# Mutating a minibinder against bacterial RNA polymerase subunit sigma-24

The target was RNA polymerase subunit sigma-24: MLAGQEDMDSAQEALAGLCQDYWYPLYAYCRRQGLEMHDAQDATQGFFNHLLEAGTLQRARAEQGRFRTFLLGSLRHFLANERRHQNAAKRSGGAVVSFDEMAAEQRFASEPADSATPESLFERGWAFALIERVFRRLEDEYLAAEKHALFSALRPLLTAESARPGHEALAVSLGMSTAAVGTAVFRMRRRYGELMREEIAQTVASPAEVEEEIAHLIRVVARG

The starting binder was: DKDKDKDKDKKKKRRKIYKKYVEEATALIFLILDGPKDGKENKKLIKILKKAIKRYEKKIKKL

Modelled complex:
């Protein structure tokens, strides 16, 4: 039976994507806990190896609650075990997670100073990483549909509060009617909302919790 | 001169982070406006997002 091999390869790719998208919140947590750069990288890589080995992600999806809460709790437990041994051995199985240490540390050093606790820094990093993942998915969809120029022109109407190019100015620059611009903006915003809800649904125990989690992420983004 | 260049790079990266925060908070406002209409709770969430955006923009100006 070779289905297990292909399933392992798909799981490895999914974990690699998860590591790349959410590695920083976990790294920043470790750094704020007092680990130096190399120790924080090793702990983060070892933690992700731990998640892969034990089928821990499967158990997390079977458990209630928020995936971010599970992930942070598991990391805390992992770090407590590392402290008890006082000898964080180099992790050997996780070449999958290879981040530019300087870029990660430069971001950590540039974080807003009003993050008071390692937990709050993790929650801010998680919220922004999730939102960035949604924006990348949205942009990728437009690129695949050969509409990247439209995405680039309309992006300010999604990401700037006000008084950016109006629909009339965009209509002229895009060679579209004003009505067509309005329809395109509506579609882009609707698709952004759909993708956001899809991503959040993967991190909560039931569909009923999606709107509550959106509200939580908004409060974390705003807490700053 | 090397220290001066490091400080400029730090300010550039911090400014970029705050600009990203403004963009993402703004998109969350539009998420709320285009979703199911819950008057009271949604108005509160929009208000705190707008306050956060003003705070981030002020920090950008100080850099």
């Amino acid at each position: 039976m070779l289905a297990g091999q292909e399933d392992m390869d798909s799981a490895q790719e999914a974990l690699a994507g998860l590591c790349q998208d959410y590695w920083y919140p976990l790294y920043a947590y470790c750094r704020r806990q007092g680990l130096e750069m190399h120790d924080a990288q090793d702990a983060t890589q070892g933690f992700f190896n731990h998640l892969l080995e034990a089928g821990t992600l499967q158990r997390a999806r079977a458990e209630q609650g928020r995936f971010r809460t599970f992930l942070l709790g598991s990391l805390r437990h992992f770090l407590a075990n590392e402290r008890r041994h006082q000898n964080a051995a180099k992790r050997s199985g996780g070449a999958v997670v290879s981040f530019d240490e300087m870029a990660a540390e430069q971001r950590f050093a540039s974080e807003p100073a009003d993050s008071a606790t390692p937990e709050s820094l993790f929650e801010r990093g998680w919220a922004f990483a999730l939102i960035e993942r949604v924006f990348r998915r949205l942009e990728d969809e437009y690129l695949a549909a050969e509409k990247h120029a439209l995405f680039s022109a309309l992006r300010p109407l999604l990401t700037a509060e006000s008084a950016r190019p109006g629909h009339e100015a965009l209509a002229v620059s895009l060679g579209m009617s004003t009505a067509a611009v309005g329809t395109a903006v509506f579609r882009m915003r609707r698709r952004y909302g759909e993708l956001m809800r899809e991503e959040i649904a993967q991190t909560v125990a039931s569909p009923a919790e999606v709107e509550e989690e959106i509200a939580h992420l908004i409060r974390v983004v705003a807490r700053g | 001169d090397k220290d001066k260049d490091k400080d400029k790079d730090k300010k550039k990266k911090r400014r970029k982070i705050y600009k990203k925060y403004v963009e993402e908070a703004t998109a969350l406002i539009f998420l709320i406006l285009d979703g199911p209409k819950d008057g009271k709770e949604n108005k509160k969430l929009i208000k705190i997002l707008k306050k956060a955006i003003k705070r981030y923009e002020k920090k950008i100006k100080k850099l």

All structures and binding changes described here were computed predictions, not measurements.

1. With p.Lys10Ser, predicted binding was essentially unaffected. Neither lysine nor serine made a lasting target contact from this position in the binder's first helix, and the starting design remained the parent sequence.

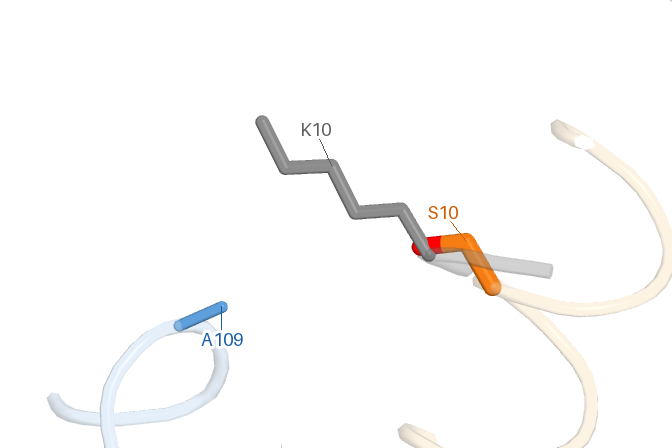
Mutation p.Lys10Ser near target Ala109, with the old side chain gray, the new one orange and the target blue. Dashes in these pictures mark polar contacts in a single prediction; the text counts only contacts that most of the models share.

2. In the model, p.Arg14Glu, p.Leu31Asn and p.Ile32Leu together appeared to weaken binding. In the first helix, Leu31 had rested against target Tyr192, Gly193 and Met196, whereas Asn31 hydrogen-bonded to target Arg197. Glu14 only grazed target Ser110, where arginine had packed, and Leu32 still met target Ile218. Lost hydrophobic packing at position 31 was a plausible cause, though not an isolated one.

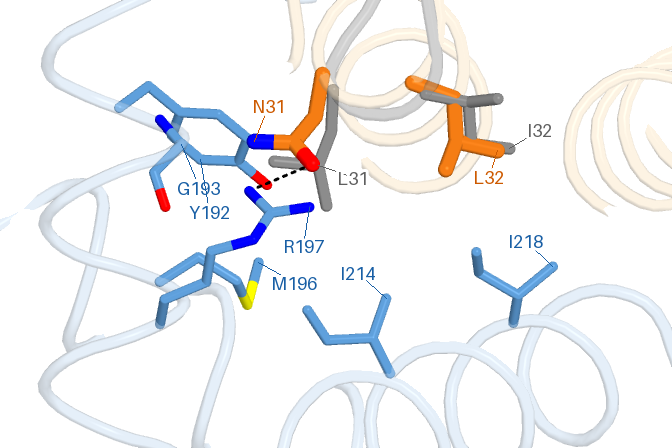
Mutations p.Leu31Asn and p.Ile32Leu with target Tyr192, Met196, Arg197 and Ile218.

3. After p.Leu49Arg, the binder was predicted to hold the target far more loosely than the parent sequence did. Leu49, in the second helix, had lain against target Ile218, and the variant could not be placed reliably. A long, charged side chain probably suited this nonpolar spot poorly.

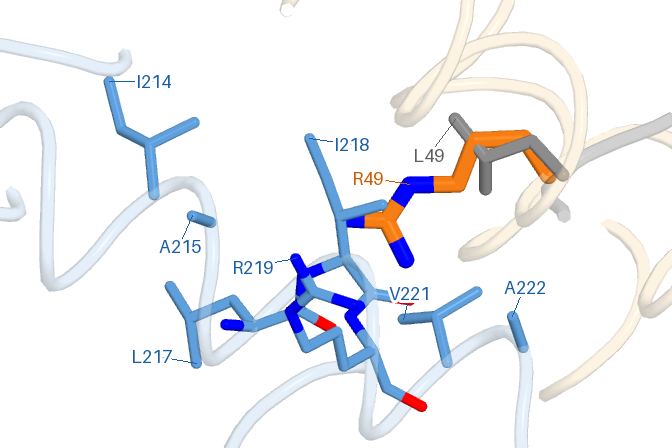
Mutation p.Leu49Arg, laid onto the parent's pose, near target Ile214, Ile218 and Val221.

4. With p.Leu49Phe, predicted binding suffered badly. Phenylalanine did not maintain the contact with target Ile218, and binder Glu23 lost its salt bridge to target Arg155, although contacts formed elsewhere. Together with the arginine result, this suggested that leucine's size and shape mattered, and that hydrophobicity alone was insufficient.

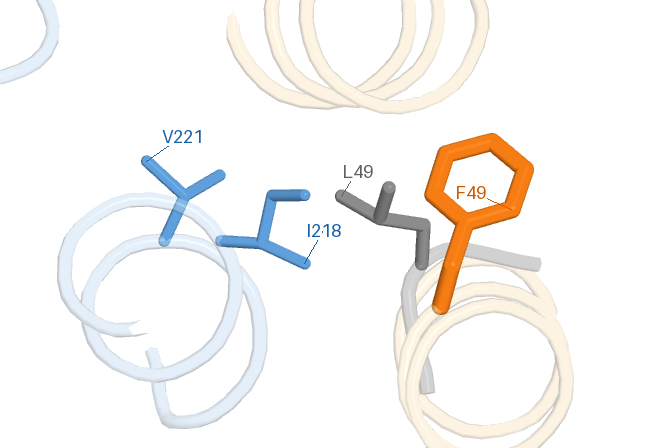
Mutation p.Leu49Phe with target Ile218 and Val221.

5. The mutations p.Tyr18Arg, p.Leu28Glu and p.Phe30Gly left the modelled binder much worse at binding, with no dependable placement. Leu28 had nestled among target Ile131, Ile218 and Val221, Phe30 had met target Leu158 and Arg189, and Tyr18 had only brushed target Pro112. Burying a charge or replacing a ring with helix-weakening glycine could each have contributed.

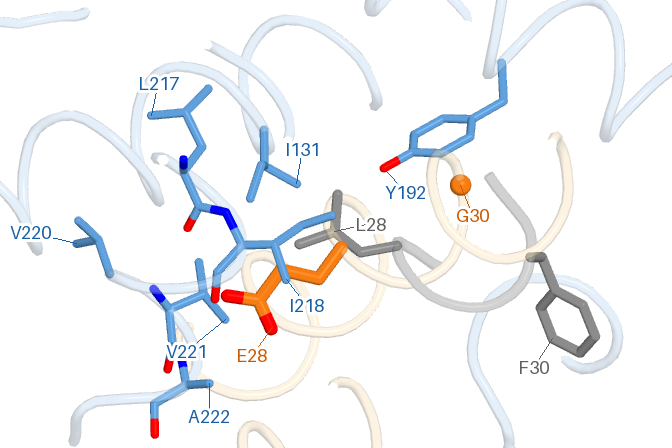
Mutations p.Leu28Glu and p.Phe30Gly, laid onto the parent's pose, near target Ile131, Tyr192, Ile218 and Val221.

6. After p.Leu45His, the binder was predicted to grip more tightly than the parent sequence. In the second helix, leucine had touched target Ile218 and Arg219; histidine kept Ile218 and exchanged Arg219 for Ala215. Binder Ile17 and Glu24 also gained contacts with target Pro112 and Val221, respectively. The flat, partly polar ring may have seated the binder better along this target helix. This variant became the parent sequence.

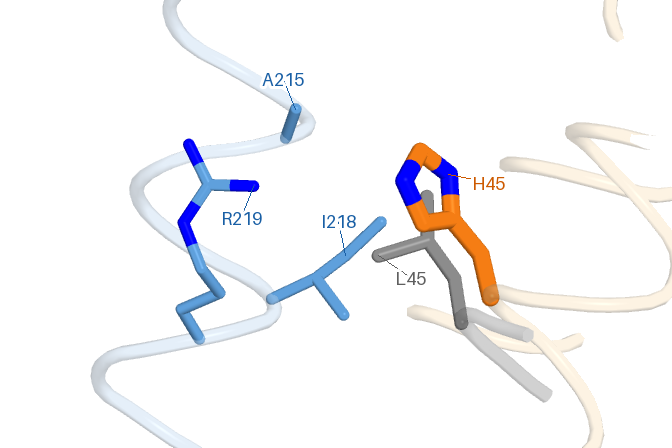
Mutation p.Leu45His with target Ala215, Ile218 and Arg219.

7. As for p.Lys13Glu, computed binding hardly changed. Lysine had skimmed target Gln106 and Ser110, while glutamate settled against both and against target Arg107. Binder Tyr21 meanwhile lost touch with target Pro112. The added contacts brought no net benefit, and the mutation was not kept.

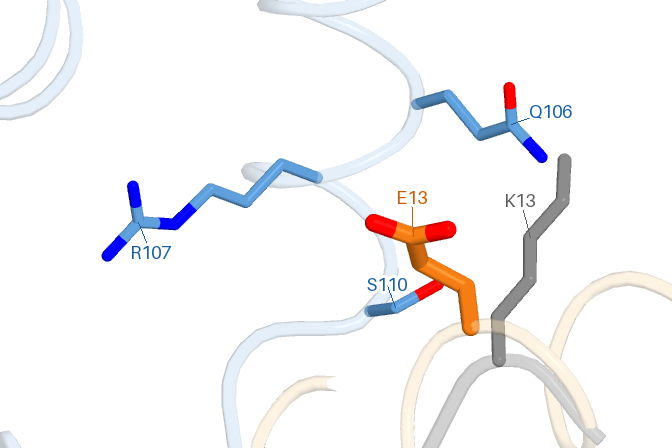
Mutation p.Lys13Glu with target Gln106, Arg107 and Ser110.

8. In the model, p.Pro36Trp, p.Arg55Ser and p.Tyr56Glu appeared to impair binding greatly. Trp36, in the binder's loop, reached target Glu211, Ile214 and Ala215. However, Ser55 and Glu56 made no stable contacts, giving up hydrogen bonds to target Arg124 and the backbone of target Val221, Ala222 and Arg223. Releasing this end of the second helix may have been costly, though replacing the loop's proline could also have hurt.

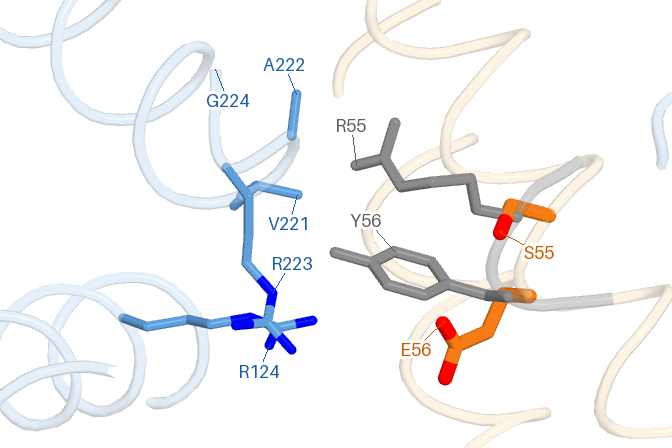
Mutations p.Tyr56Glu and p.Arg55Ser with target Arg124 and Val221 through Gly224.

9. After p.Glu23Asp, the predicted hold was about as tight as that of the parent sequence, which was retained. The shorter acid stayed against target Thr159 and hydrogen-bonded to the backbone of target Ala160. It lost the salt bridge to target Arg155 but also escaped the like charge of target Glu132, so gains and losses may have cancelled.

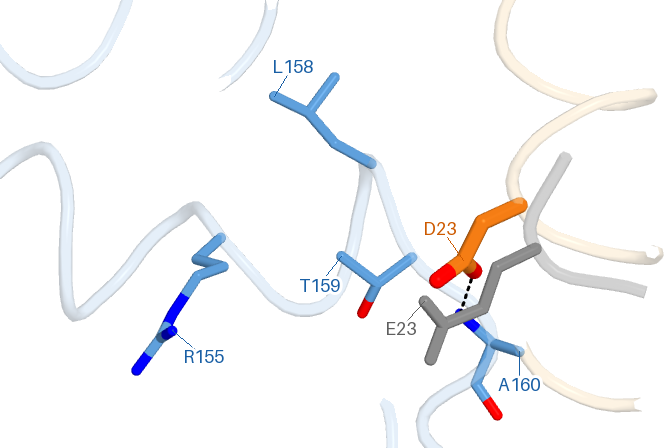
Mutation p.Glu23Asp with target Arg155, Thr159 and Ala160.

10. With p.Lys10Arg, predicted binding stayed level and the parent sequence stood. Arginine preserved the positive charge and, like lysine and serine, found no consistent partner on the target.

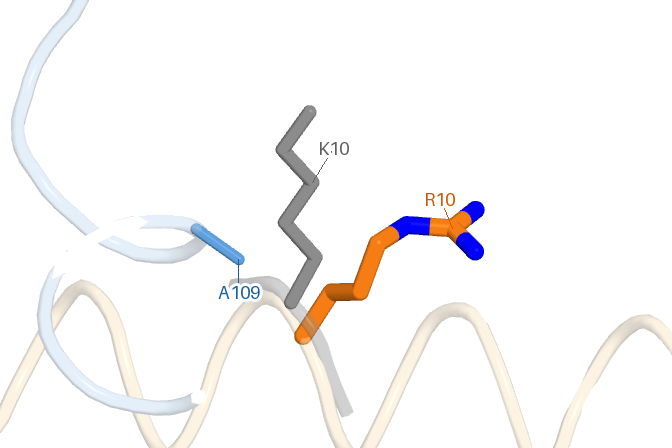
Mutation p.Lys10Arg near target Ala109.

11. Together, p.Tyr21Leu, p.Glu23Asp and p.Phe30Arg left modelled binding no better or worse. Leu21 gave up tyrosine's hydrogen bond to target Glu111 and shifted from target Pro112 and Arg124 to Phe128 and Gly224. Asp23 again lacked the salt bridge. Arg30 lost target Leu158 but stayed against target Arg189 despite their like charges. These first-helix positions seemed tolerant, at least in combination, and the parent sequence was unchanged.

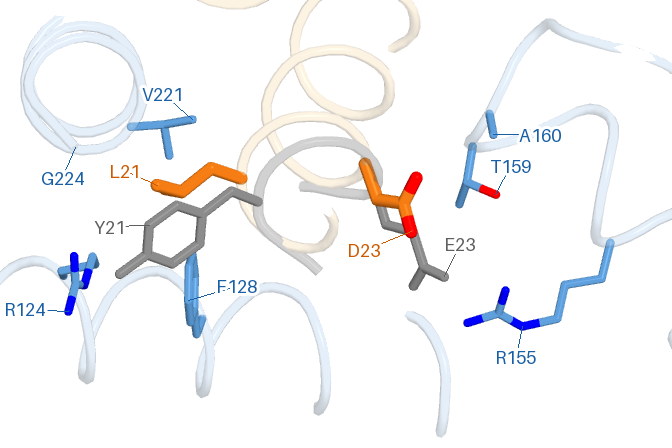
Mutations p.Tyr21Leu and p.Glu23Asp with target Arg124, Phe128, Arg155 and Thr159.

12. After p.Lys10Leu, p.Glu23Arg and p.Ala25Ile, the binder was expected to hold on more loosely than the parent sequence. Leu10 reached target Ser110 and Ile25 met target Phe128 and Val221, but Arg23 put a positive charge beside target Arg155, where glutamate had formed a salt bridge. Repulsion was a reasonable explanation, although the extra bulk at position 25 could not be excluded.

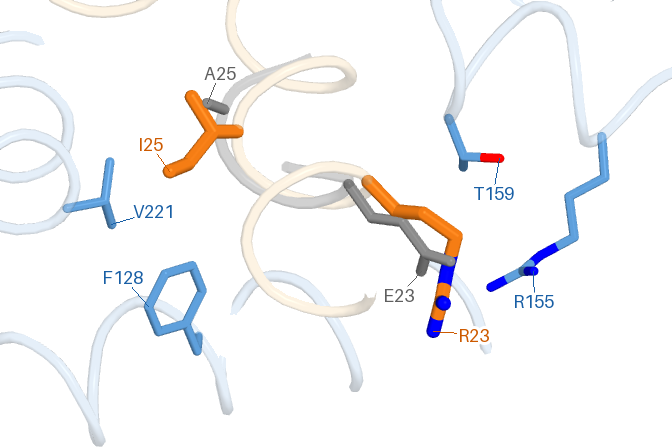
Mutations p.Glu23Arg and p.Ala25Ile with target Phe128, Arg155, Thr159 and Val221.

13. With p.Ile17Tyr, p.Ile53Arg and p.Arg55Thr, computed binding suffered. Tyr17 reached target Phe128 and hydrogen-bonded to target Glu111, while binder Tyr21 lost its own bond to that residue. In the second helix, positions 53 and 55 let go of target Glu161 and Ala222, respectively. As in variant 8, a shorter residue at 55 accompanied a decline, but neither variant tested it alone.

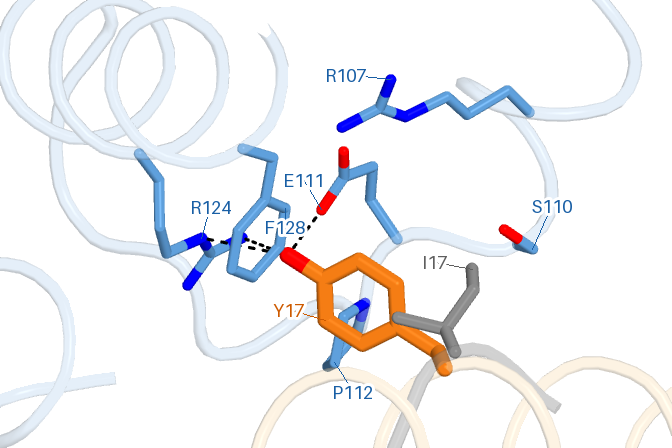
Mutation p.Ile17Tyr with target Ser110, Glu111, Pro112 and Phe128.

14. In the model, p.Ala27Ser, p.Arg55Lys and p.Lys59Glu appeared to improve binding. Ser27 preserved alanine's contact with target Phe135, packed against and hydrogen-bonded to target Tyr192, and added a bond between its backbone and that of target Leu158. Lys55 maintained the bond to the backbone of target Ala222, while Glu59 lost a faint contact with target Gly224. A small polar residue may have fitted position 27 more snugly, but its effect was not separated from the others. All three mutations entered the parent sequence.

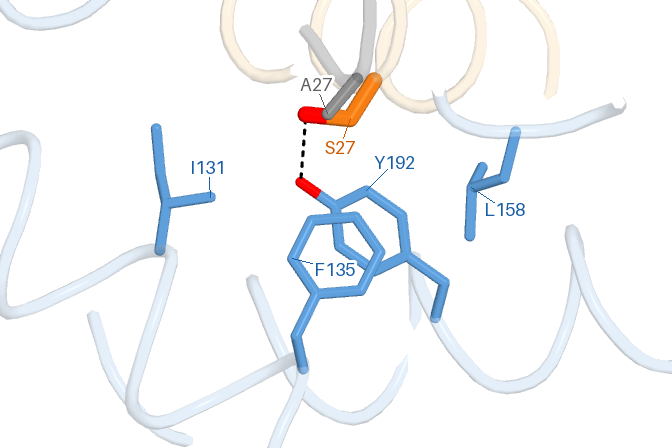
Mutation p.Ala27Ser with target Ile131, Phe135, Leu158 and Tyr192.

15. After p.Asp34Ala, the predicted grip roughly matched that of the parent sequence, and the mutation was not adopted. Aspartate, at the end of the first helix, had formed a salt bridge with target Arg190; alanine merely brushed target Arg189, Gly193 and Arg197. The bridge apparently contributed little, as is common for charge pairs that compete with water.

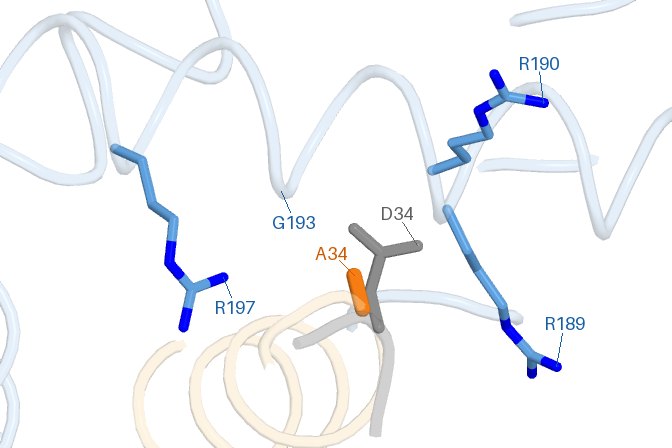
Mutation p.Asp34Ala with target Arg189, Arg190, Gly193 and Arg197.

16. As for p.Lys13Ile, p.Glu23Asp and p.Asp34Ala, predicted binding was about the same. Ile13 leaned on target Gln106 and Ser110, and Asp23 bonded to the backbone of target Ala160. The salt bridges to target Arg155 and Arg190 disappeared, as did the backbone bond between binder Ser27 and target Leu158, suggesting that none was indispensable. The parent sequence was kept.

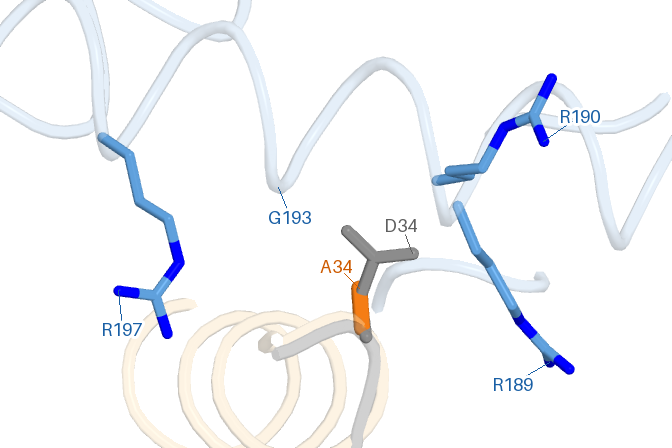
Mutation p.Asp34Ala in the combined variant, with target Arg189, Arg190, Gly193 and Arg197.

The best design was variant 14, which carried p.Ala27Ser, p.Leu45His, p.Arg55Lys and p.Lys59Glu and was predicted to bind far better than the starting binder.

Its sequence was: DKDKDKDKDKKKKRRKIYKKYVEEATSLIFLILDGPKDGKENKKHIKILKKAIKKYEKEIKKL

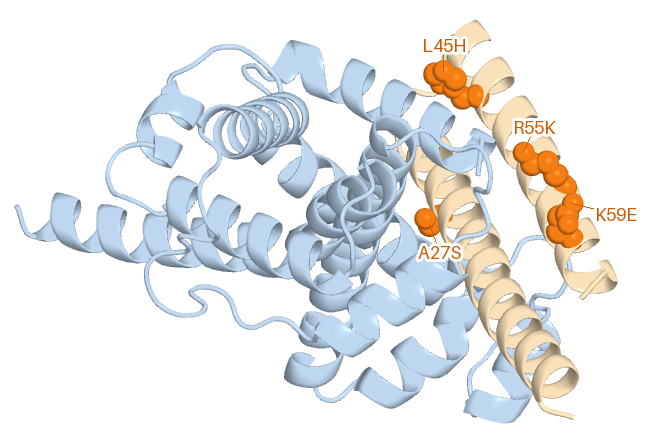
The final complex, with the target pale blue, the binder pale orange and the side chains that differ from the start as orange spheres.

For this target, the predictions favored an aliphatic core of binder Leu28, Leu31, Ile32 and Leu49, covering target Ile131, Met196, Ile214, Ile218 and Val221. The evidence was most direct for Leu49, where both arginine and phenylalanine were very costly. Polar replacements at 28 and 31 also looked worth avoiding, though they were tried only alongside other mutations.

Around that core, the predictions favored histidine at binder position 45, against target Ala215 and Ile218, and a small residue such as serine at 27, beside target Phe135 and Tyr192. Combined variants suggested keeping a long basic side chain at 55 and tyrosine at 56 to hydrogen-bond with the target's C-terminal backbone, and an acid rather than arginine at 23, near target Arg155. Binder positions 10, 13 and 34 tolerated change, and extra peripheral contacts did not by themselves improve predicted binding.